User: The target is a DUF3293 domain-containing protein from Vibrio.

Target sequence: MVIEQTLWDAYKAIFFFVDKKLSFSQFCVITAWNPNSIRCSVHKNKSANKALENDLLQYRYESILAGSRDKMWTEESYAVVLSRLDSTKLAKKYRQNAIYYVQNDRIYLIPCVDCGRAEIQIGRFSQRVIDLRYGKK

Starting minibinder: NAAEREAGRKSFILAALASVLGYRGPLEDPFIRQFVRTGRRLVRRLERSPNPALRREARRVLRRLSRVARQ

Predicted complex (target, then binder):
């Protein structure tokens, strides 16, 4: 399946929201919300994330949000200490087209399907993360 | 079916785009500017979608795009 350009562009425009500083610096960001990037009800999405969270119990992870800068569109997600390979295997299980991988403060958008897209660095996590405890200014 | 999946993907993109356009701060990030640019083309196409929910979503986004363009 080919991921259309507008969808791929949407993935590149991501922001992350935390309510505490993460205690780890190399991790993936994964969700079970909206499989195949097809909008689902919140109820279905929360149920899918319960299944994902059960798969995460053996790892270090934290709940975070991923979404638009104004936070008006978000997906409940997890920051998880996993290898790149294990991250993509887990994302495929939950029908995610791509994941984010953070290493050395850089965000890599990694395709998880055979979609004609290549992995790309989309900026720095420190510039894409918003700490909800402090708000704006 | 395939039509429902396609409509769901378009709704995902429109929701993300509407949220980006609702942010009143500067759009300094080049990836965000790229998303807005390619999203404008999609919105104009979806305004003529046979799917009434997609037309409504697209018109909401288009009104925001028109306001930004006048600024």
């Amino acid at each position: 399946m080919v991921i259309e350009q507008t969808l791929w562009d949407a993935y590149k425009a991501i922001f992350f929201f935390v309510d505490k500083k993460l205690s780890f610096s190399q991790f993936c960001v994964i969700t079970a919300w909206n499989p195949n990037s097809i909008r689902c009800s919140v109820h279905k999405n929360k149920s899918a994330n319960k299944a994902l969270e059960n798969d995460l119990l053996q790892y270090r992870y934290e709940s975070i949000l991923a979404g638009s800068r104004d936070k008006m569109w978000t997906e409940e997600s997890y920051a998880v200490v996993l290898s790149r390979l294990d991250s993509t295997k887990l994302a495929k299980k939950y029908r995610q087209n791509a994941i984010y991988y953070v290493q050395n403060d850089r965000i890599y958008l990694i395709p998880c399907v055979d979609c004609g897209r290549a992995e790309i660095q989309i900026g720095r996590f420190s510039q894409r993360v918003i700490d909800l405890r402090y708000g704006k200014k | 079916n395939a039509a429902e999946r396609e409509a769901g993907r378009k709704s995902f993109i429109l929701a993300a785009l509407a949220s980006v356009l609702g942010y009143r701060g500067p759009l300094e990030d080049p990836f965000i500017r790229q998303f807005v640019r390619t999203g404008r083309r999609l919105v104009r196409r979806l305004e003529r979608s046979p799917n009434p929910a997609l037309r409504r979503e697209a018109r909401r986004v288009l009104r925001r795009l028109s306001r930004v363009a006048r600024q």

Every binding outcome and structure here is computed, not measured.

How does I32F alter the binder's interaction with the target?

Model: The predicted interaction is diminished. I32, on the binder's second helix, rests against target A13 and F15. With phenylalanine the binder has no reliable placement, perhaps because the ring is too bulky. The starting design remains the template.

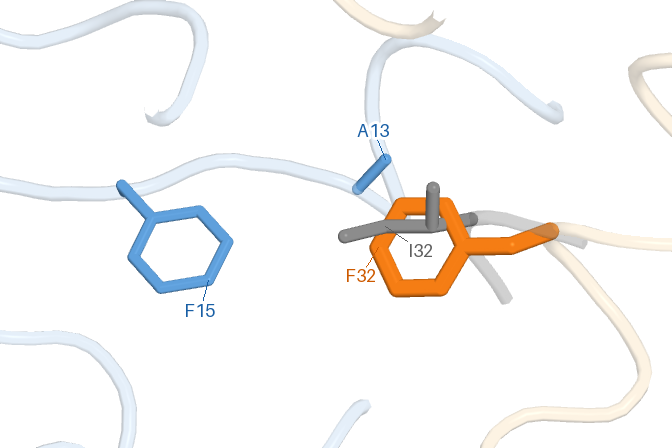
I32F near target A13 and F15, with the old side chain gray, the new one orange and target residues blue. Throughout, dashed lines are the polar contacts of just the one model drawn; the description keeps to bonds found in a majority of the models.

User: Is R9F with F12L an upgrade over the template?

Model: No, it's a predicted downgrade. On the first helix, R9 only grazes the target, while F12 nestles among target L7, N34, S37 and W73. The mutant's pose is uncertain, and neither mutation can be blamed alone.

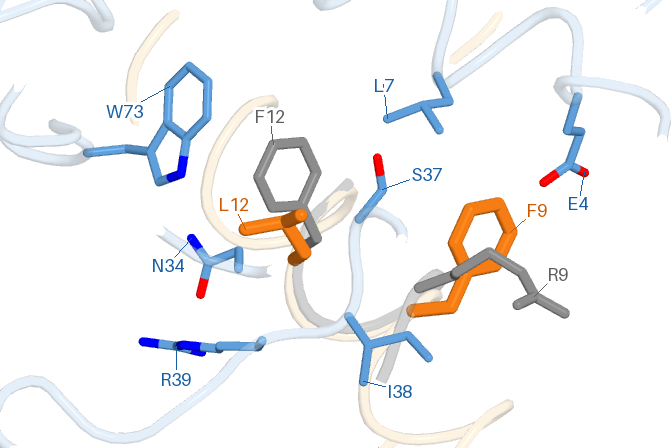
R9F and F12L near target L7, N34, S37 and W73.

User: True or false: with K10H and Q34Y, the binder no longer binds as well.

Model: True, it is predicted to bind less well. Binder K10 forms a salt bridge with target E4, and Q34 skims target D9. The mutant cannot be placed confidently, but mostly uncharged histidine would be a poor substitute in that bridge.

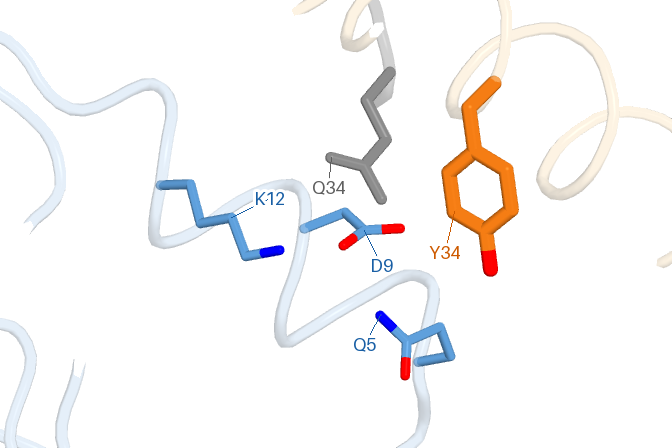
Q34Y near target D9 and K12.

User: Does T38S do anything to binding?

Model: Yes, it strengthens predicted binding. Serine keeps threonine's hydrogen bond from the second helix to target D9, but packs against target T6 instead of D9. Binder Q34 also gains a hydrogen bond to target K12. Shedding a methyl group may let the helix settle better. This becomes the template.

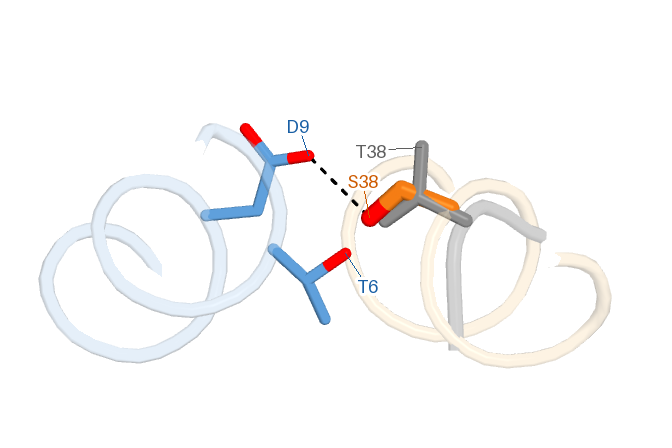
T38S near target T6 and D9.

User: Does Y23W with I32F improve binding?

Model: No, predicted binding declines sharply. In the template, loop residue Y23 lies against target R69 and D70, and I32 against target F15. The mutant has no dependable pose. I32F already hurt alone, so this says little about tryptophan.

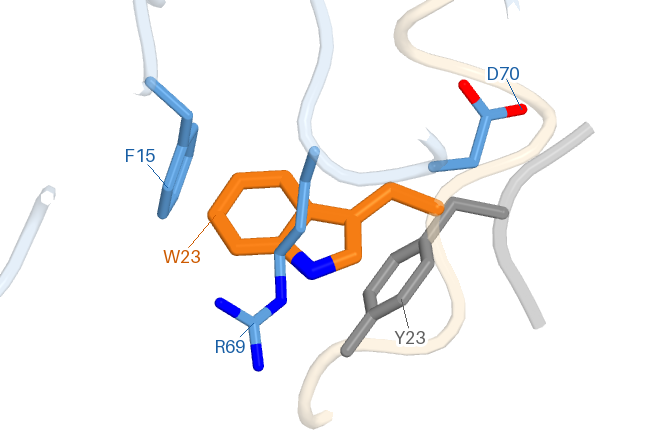
Y23W, overlaid on the template's pose, near target R69 and D70.

User: Could S19G with G22N weaken the interaction?

Model: Unlikely; they should strengthen it, by prediction. Glycine gives up S19's hydrogen bonds to target S68 and D70. But where G22 hardly reached D70, asparagine packs against it and forms a hydrogen bond, plausibly compensating from the end of the first helix. Binder Q34 loses its bond to target K12. Both mutations enter the template.

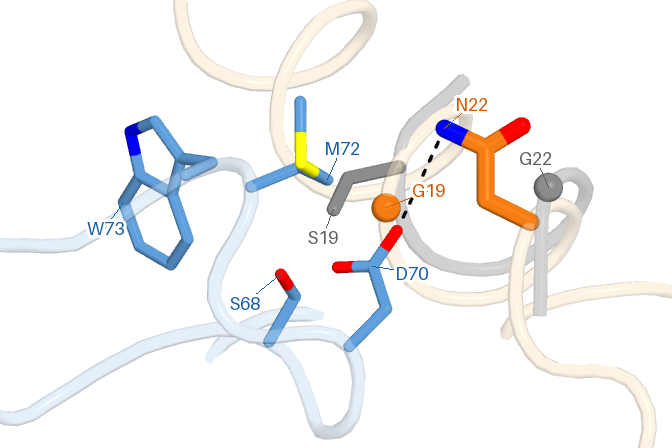
S19G and G22N near target S68 and D70.

User: How do Y23W and F31Y alter the interaction?

Model: The predicted interaction is greatly enhanced. W23 still lies against target R69, and Y31, on the second helix, against target K12 and I122. Binder F12 and A15 gain packing on target R39, and N22 on target M72. Tryptophan's broader ring may suit arginine's flat, charged group, though the credit cannot be divided. Both are carried forward.

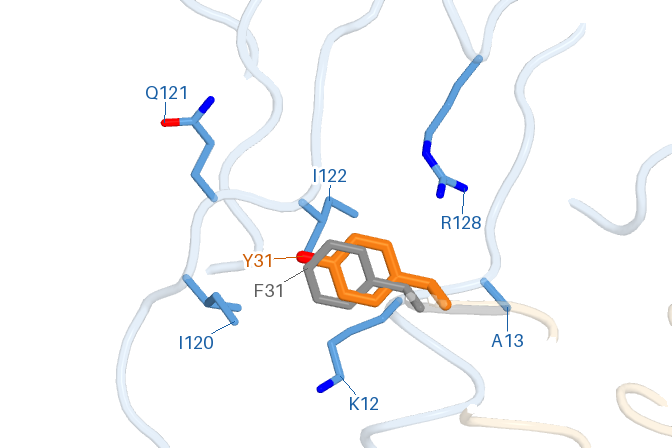
F31Y near target K12, I122 and R128.

User: Is I32V an upgrade?

Model: No, it's a predicted sideways move, so the template stands. Valine keeps the contact with target F15. Binder D29 gains packing there, while I13 loses target T6. The site seems to accept a smaller branched side chain more readily than a ring.

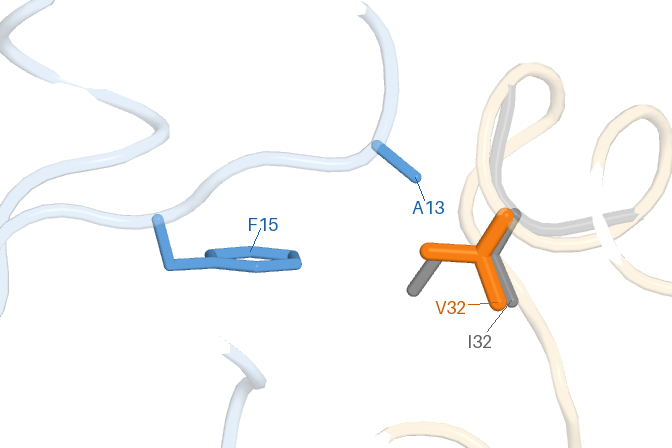
I32V near target A13 and F15.

User: True or false: with R9Q and V20Y, the binder no longer binds as well.

Model: True, predicted binding is far weaker. Both first-helix positions had only glancing contacts. Now Q9 hydrogen-bonds to target N36's backbone, and Y20 to target A13's, while touching target S68. However, binder S11 and F12 lose hold of target R39, which may outweigh the gains.

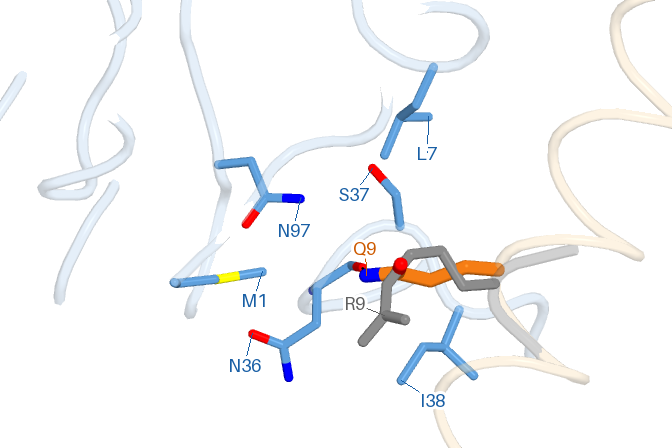
R9Q near target N36, S37 and I38.

User: Does F12L with Q34N do anything to binding?

Model: Yes, it weakens predicted binding. Leucine keeps most of F12's neighbors but misses target L7, and the shorter N34 scarcely reaches target D9. Binder D29 also loses its salt bridge with target R128. Either shortening could be responsible.

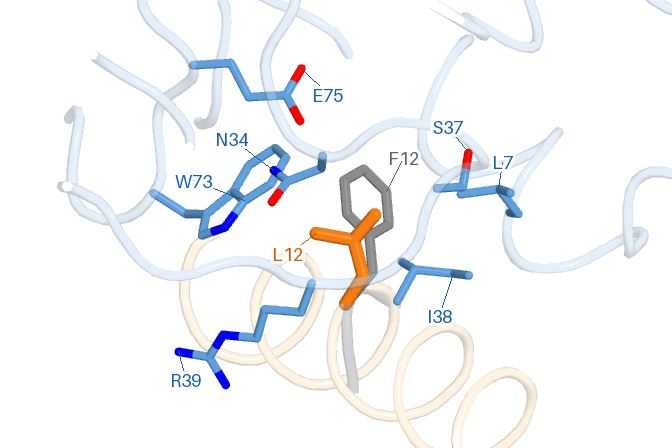
F12L near target L7, R39 and W73.

User: Does F12Y improve binding?

Model: No, predicted binding is on a par. The ring stays among target L7, N34, S37 and W73, gaining a hydrogen bond to target E75 but losing contact with target R39. These changes may cancel, and the template keeps F12.

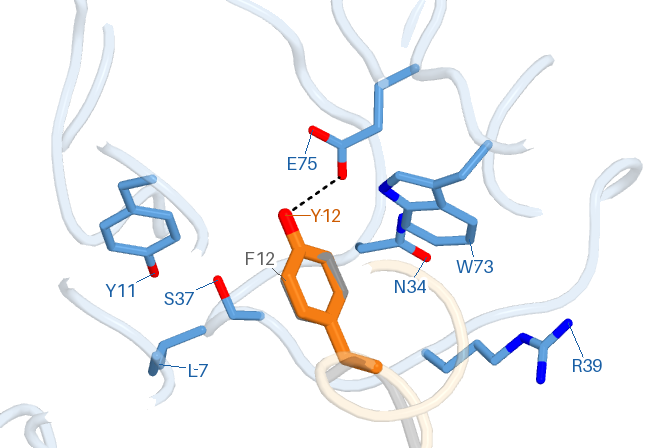
F12Y near target L7, W73 and E75.

User: Could A15I weaken the interaction?

Model: Yes, it is predicted to weaken it greatly. A15, on the first helix, touches target R39. Isoleucine adds contact with target W73, but binder G8 and S11 lose their hydrogen bonds to R39. The extra bulk probably pushes that arginine away from its partners.

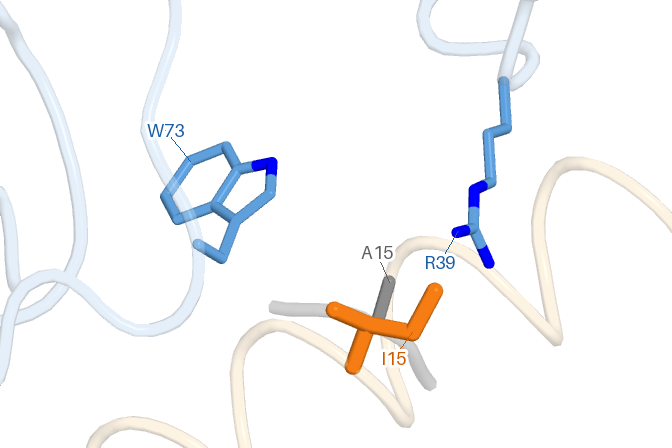
A15I near target R39 and W73.

User: How do A16M and Y31D alter the interaction?

Model: The predicted interaction is diminished. M16 keeps alanine's contact with target W73 and adds target A10. D31 forms a salt bridge with target R128 but abandons target I122. Binder S11, F12 and A15 also stop packing on target R39. Either crowding at 16 or lost hydrophobic contact at 31 could be at fault.

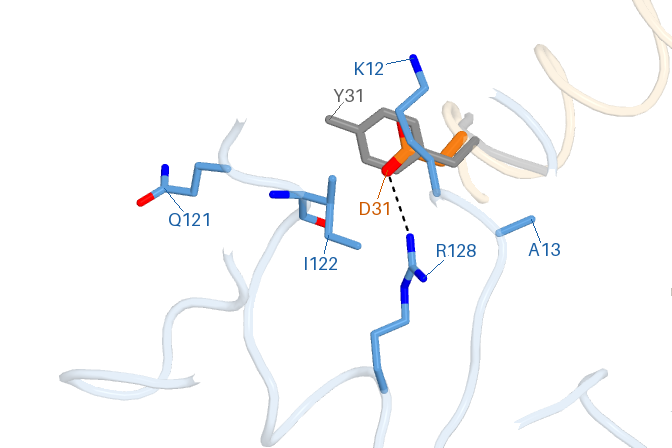
Y31D near target K12, I122 and R128.

User: Is Y31L an upgrade?

Model: No, it's a sideways move in the predictions, and Y31 stays. Leucine packs against target K12 and I122 as tyrosine does, suggesting that a sizable nonpolar surface matters more here than a ring or hydroxyl.

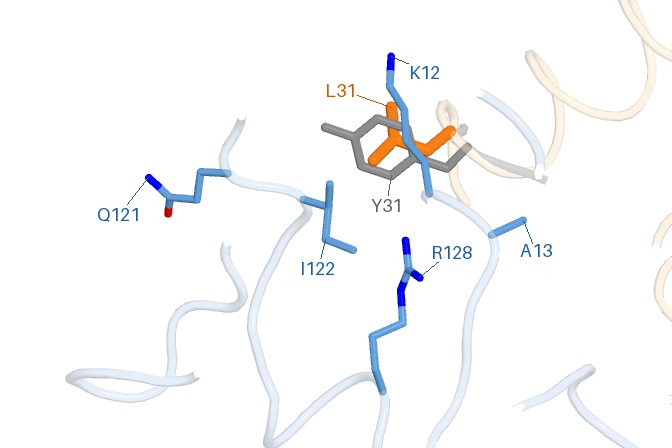
Y31L near target K12 and I122.

User: True or false: with K10L and Q34E, the binder no longer binds as well.

Model: True, it is expected to bind far less well. L10 loses the salt bridge with target E4 and finds no steady partner. E34 puts a negative charge beside target D9, where glutamine packed. Both changes look electrostatically unfavorable, though their shares are unknown.

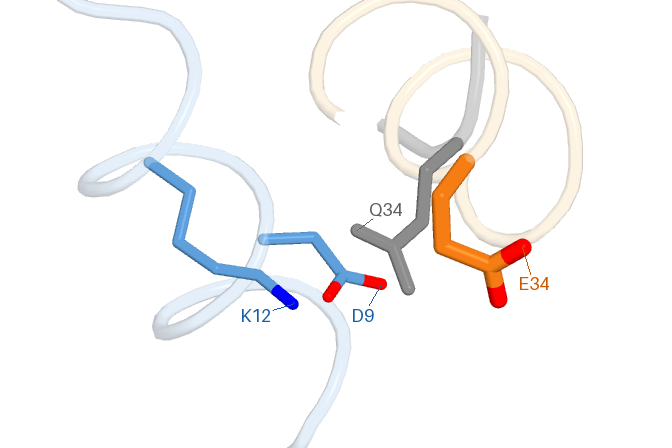
Q34E near target D9 and K12.

User: Does F12R do anything to binding?

Model: Yes, it greatly weakens predicted binding, and no convincing pose emerges. Arginine replaces the ring held between target L7 and W73 with a flexible, charged chain, probably unwelcome among those hydrophobic residues and so near target R39.

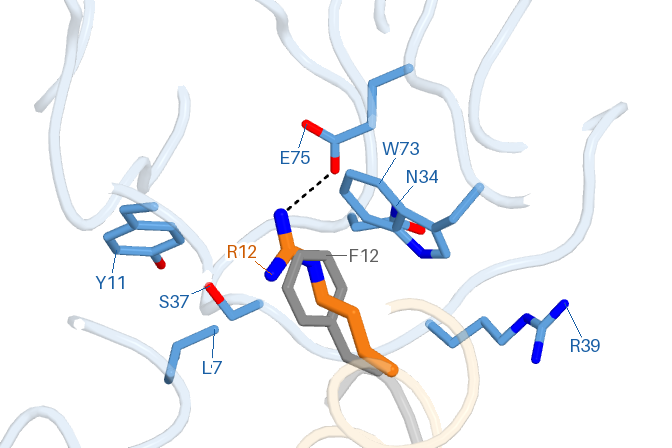
F12R near target L7, R39 and W73.

User: Does K10I with F12V improve binding?

Model: No, predicted binding declines steeply. I10 trades the salt bridge with target E4 for packing on target I3. V12 touches target I38, R39 and W73 but loses L7, N34 and S37. The new contacts apparently cannot make up for losing both charge and ring.

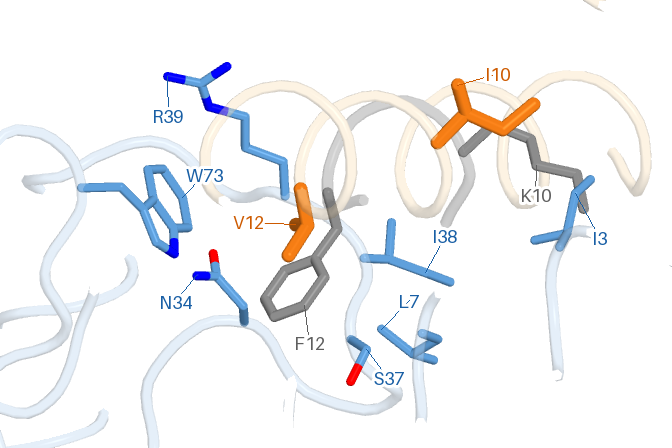
K10I and F12V near target I3, L7 and W73.

User: Which design is best overall?

Model: The template carrying S19G, G22N, Y23W, F31Y and T38S, which is predicted to bind far better than the start.

Its sequence: NAAEREAGRKSFILAALAGVLNWRGPLEDPYIRQFVRSGRRLVRRLERSPNPALRREARRVLRRLSRVARQ

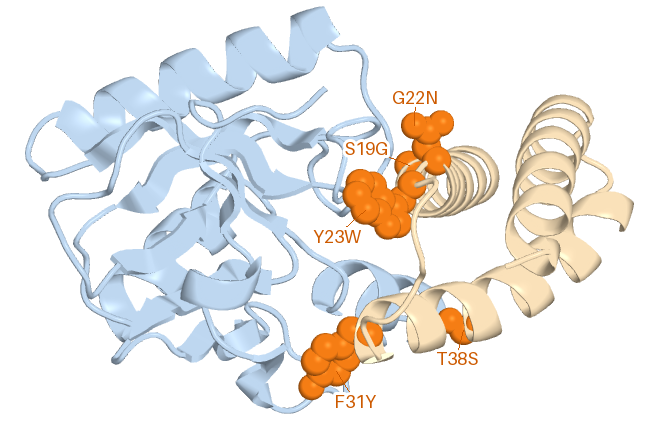
The final complex, with the target pale blue, the binder pale orange and changed side chains as orange spheres.

User: What does this target want from a binder?

Model: On the binder's first helix, the predictions favor phenylalanine or tyrosine at 12, against target L7 and W73, and a small residue at 15, leaving G8 and S11 free to hydrogen-bond with target R39. K10 appears worth keeping opposite target E4, although it was never changed alone. Further along, they favor N22 against target D70 and W23 against target R69, introduced alongside G19 and Y31 respectively.

On the second helix, they favor tyrosine or leucine at 31 against target K12 and I122, isoleucine or valine at 32 against target F15, and serine at 38 bonding to target D9. F35, never mutated, packs against target T6, D9, A10 and A13.

They disfavor arginine at 12 and extra bulk at 15 or 32. Paired mutations also caution against shrinking residue 12 or placing acids at 31 or 34. New contacts are no bargain when they cost the binder its hold on target R39.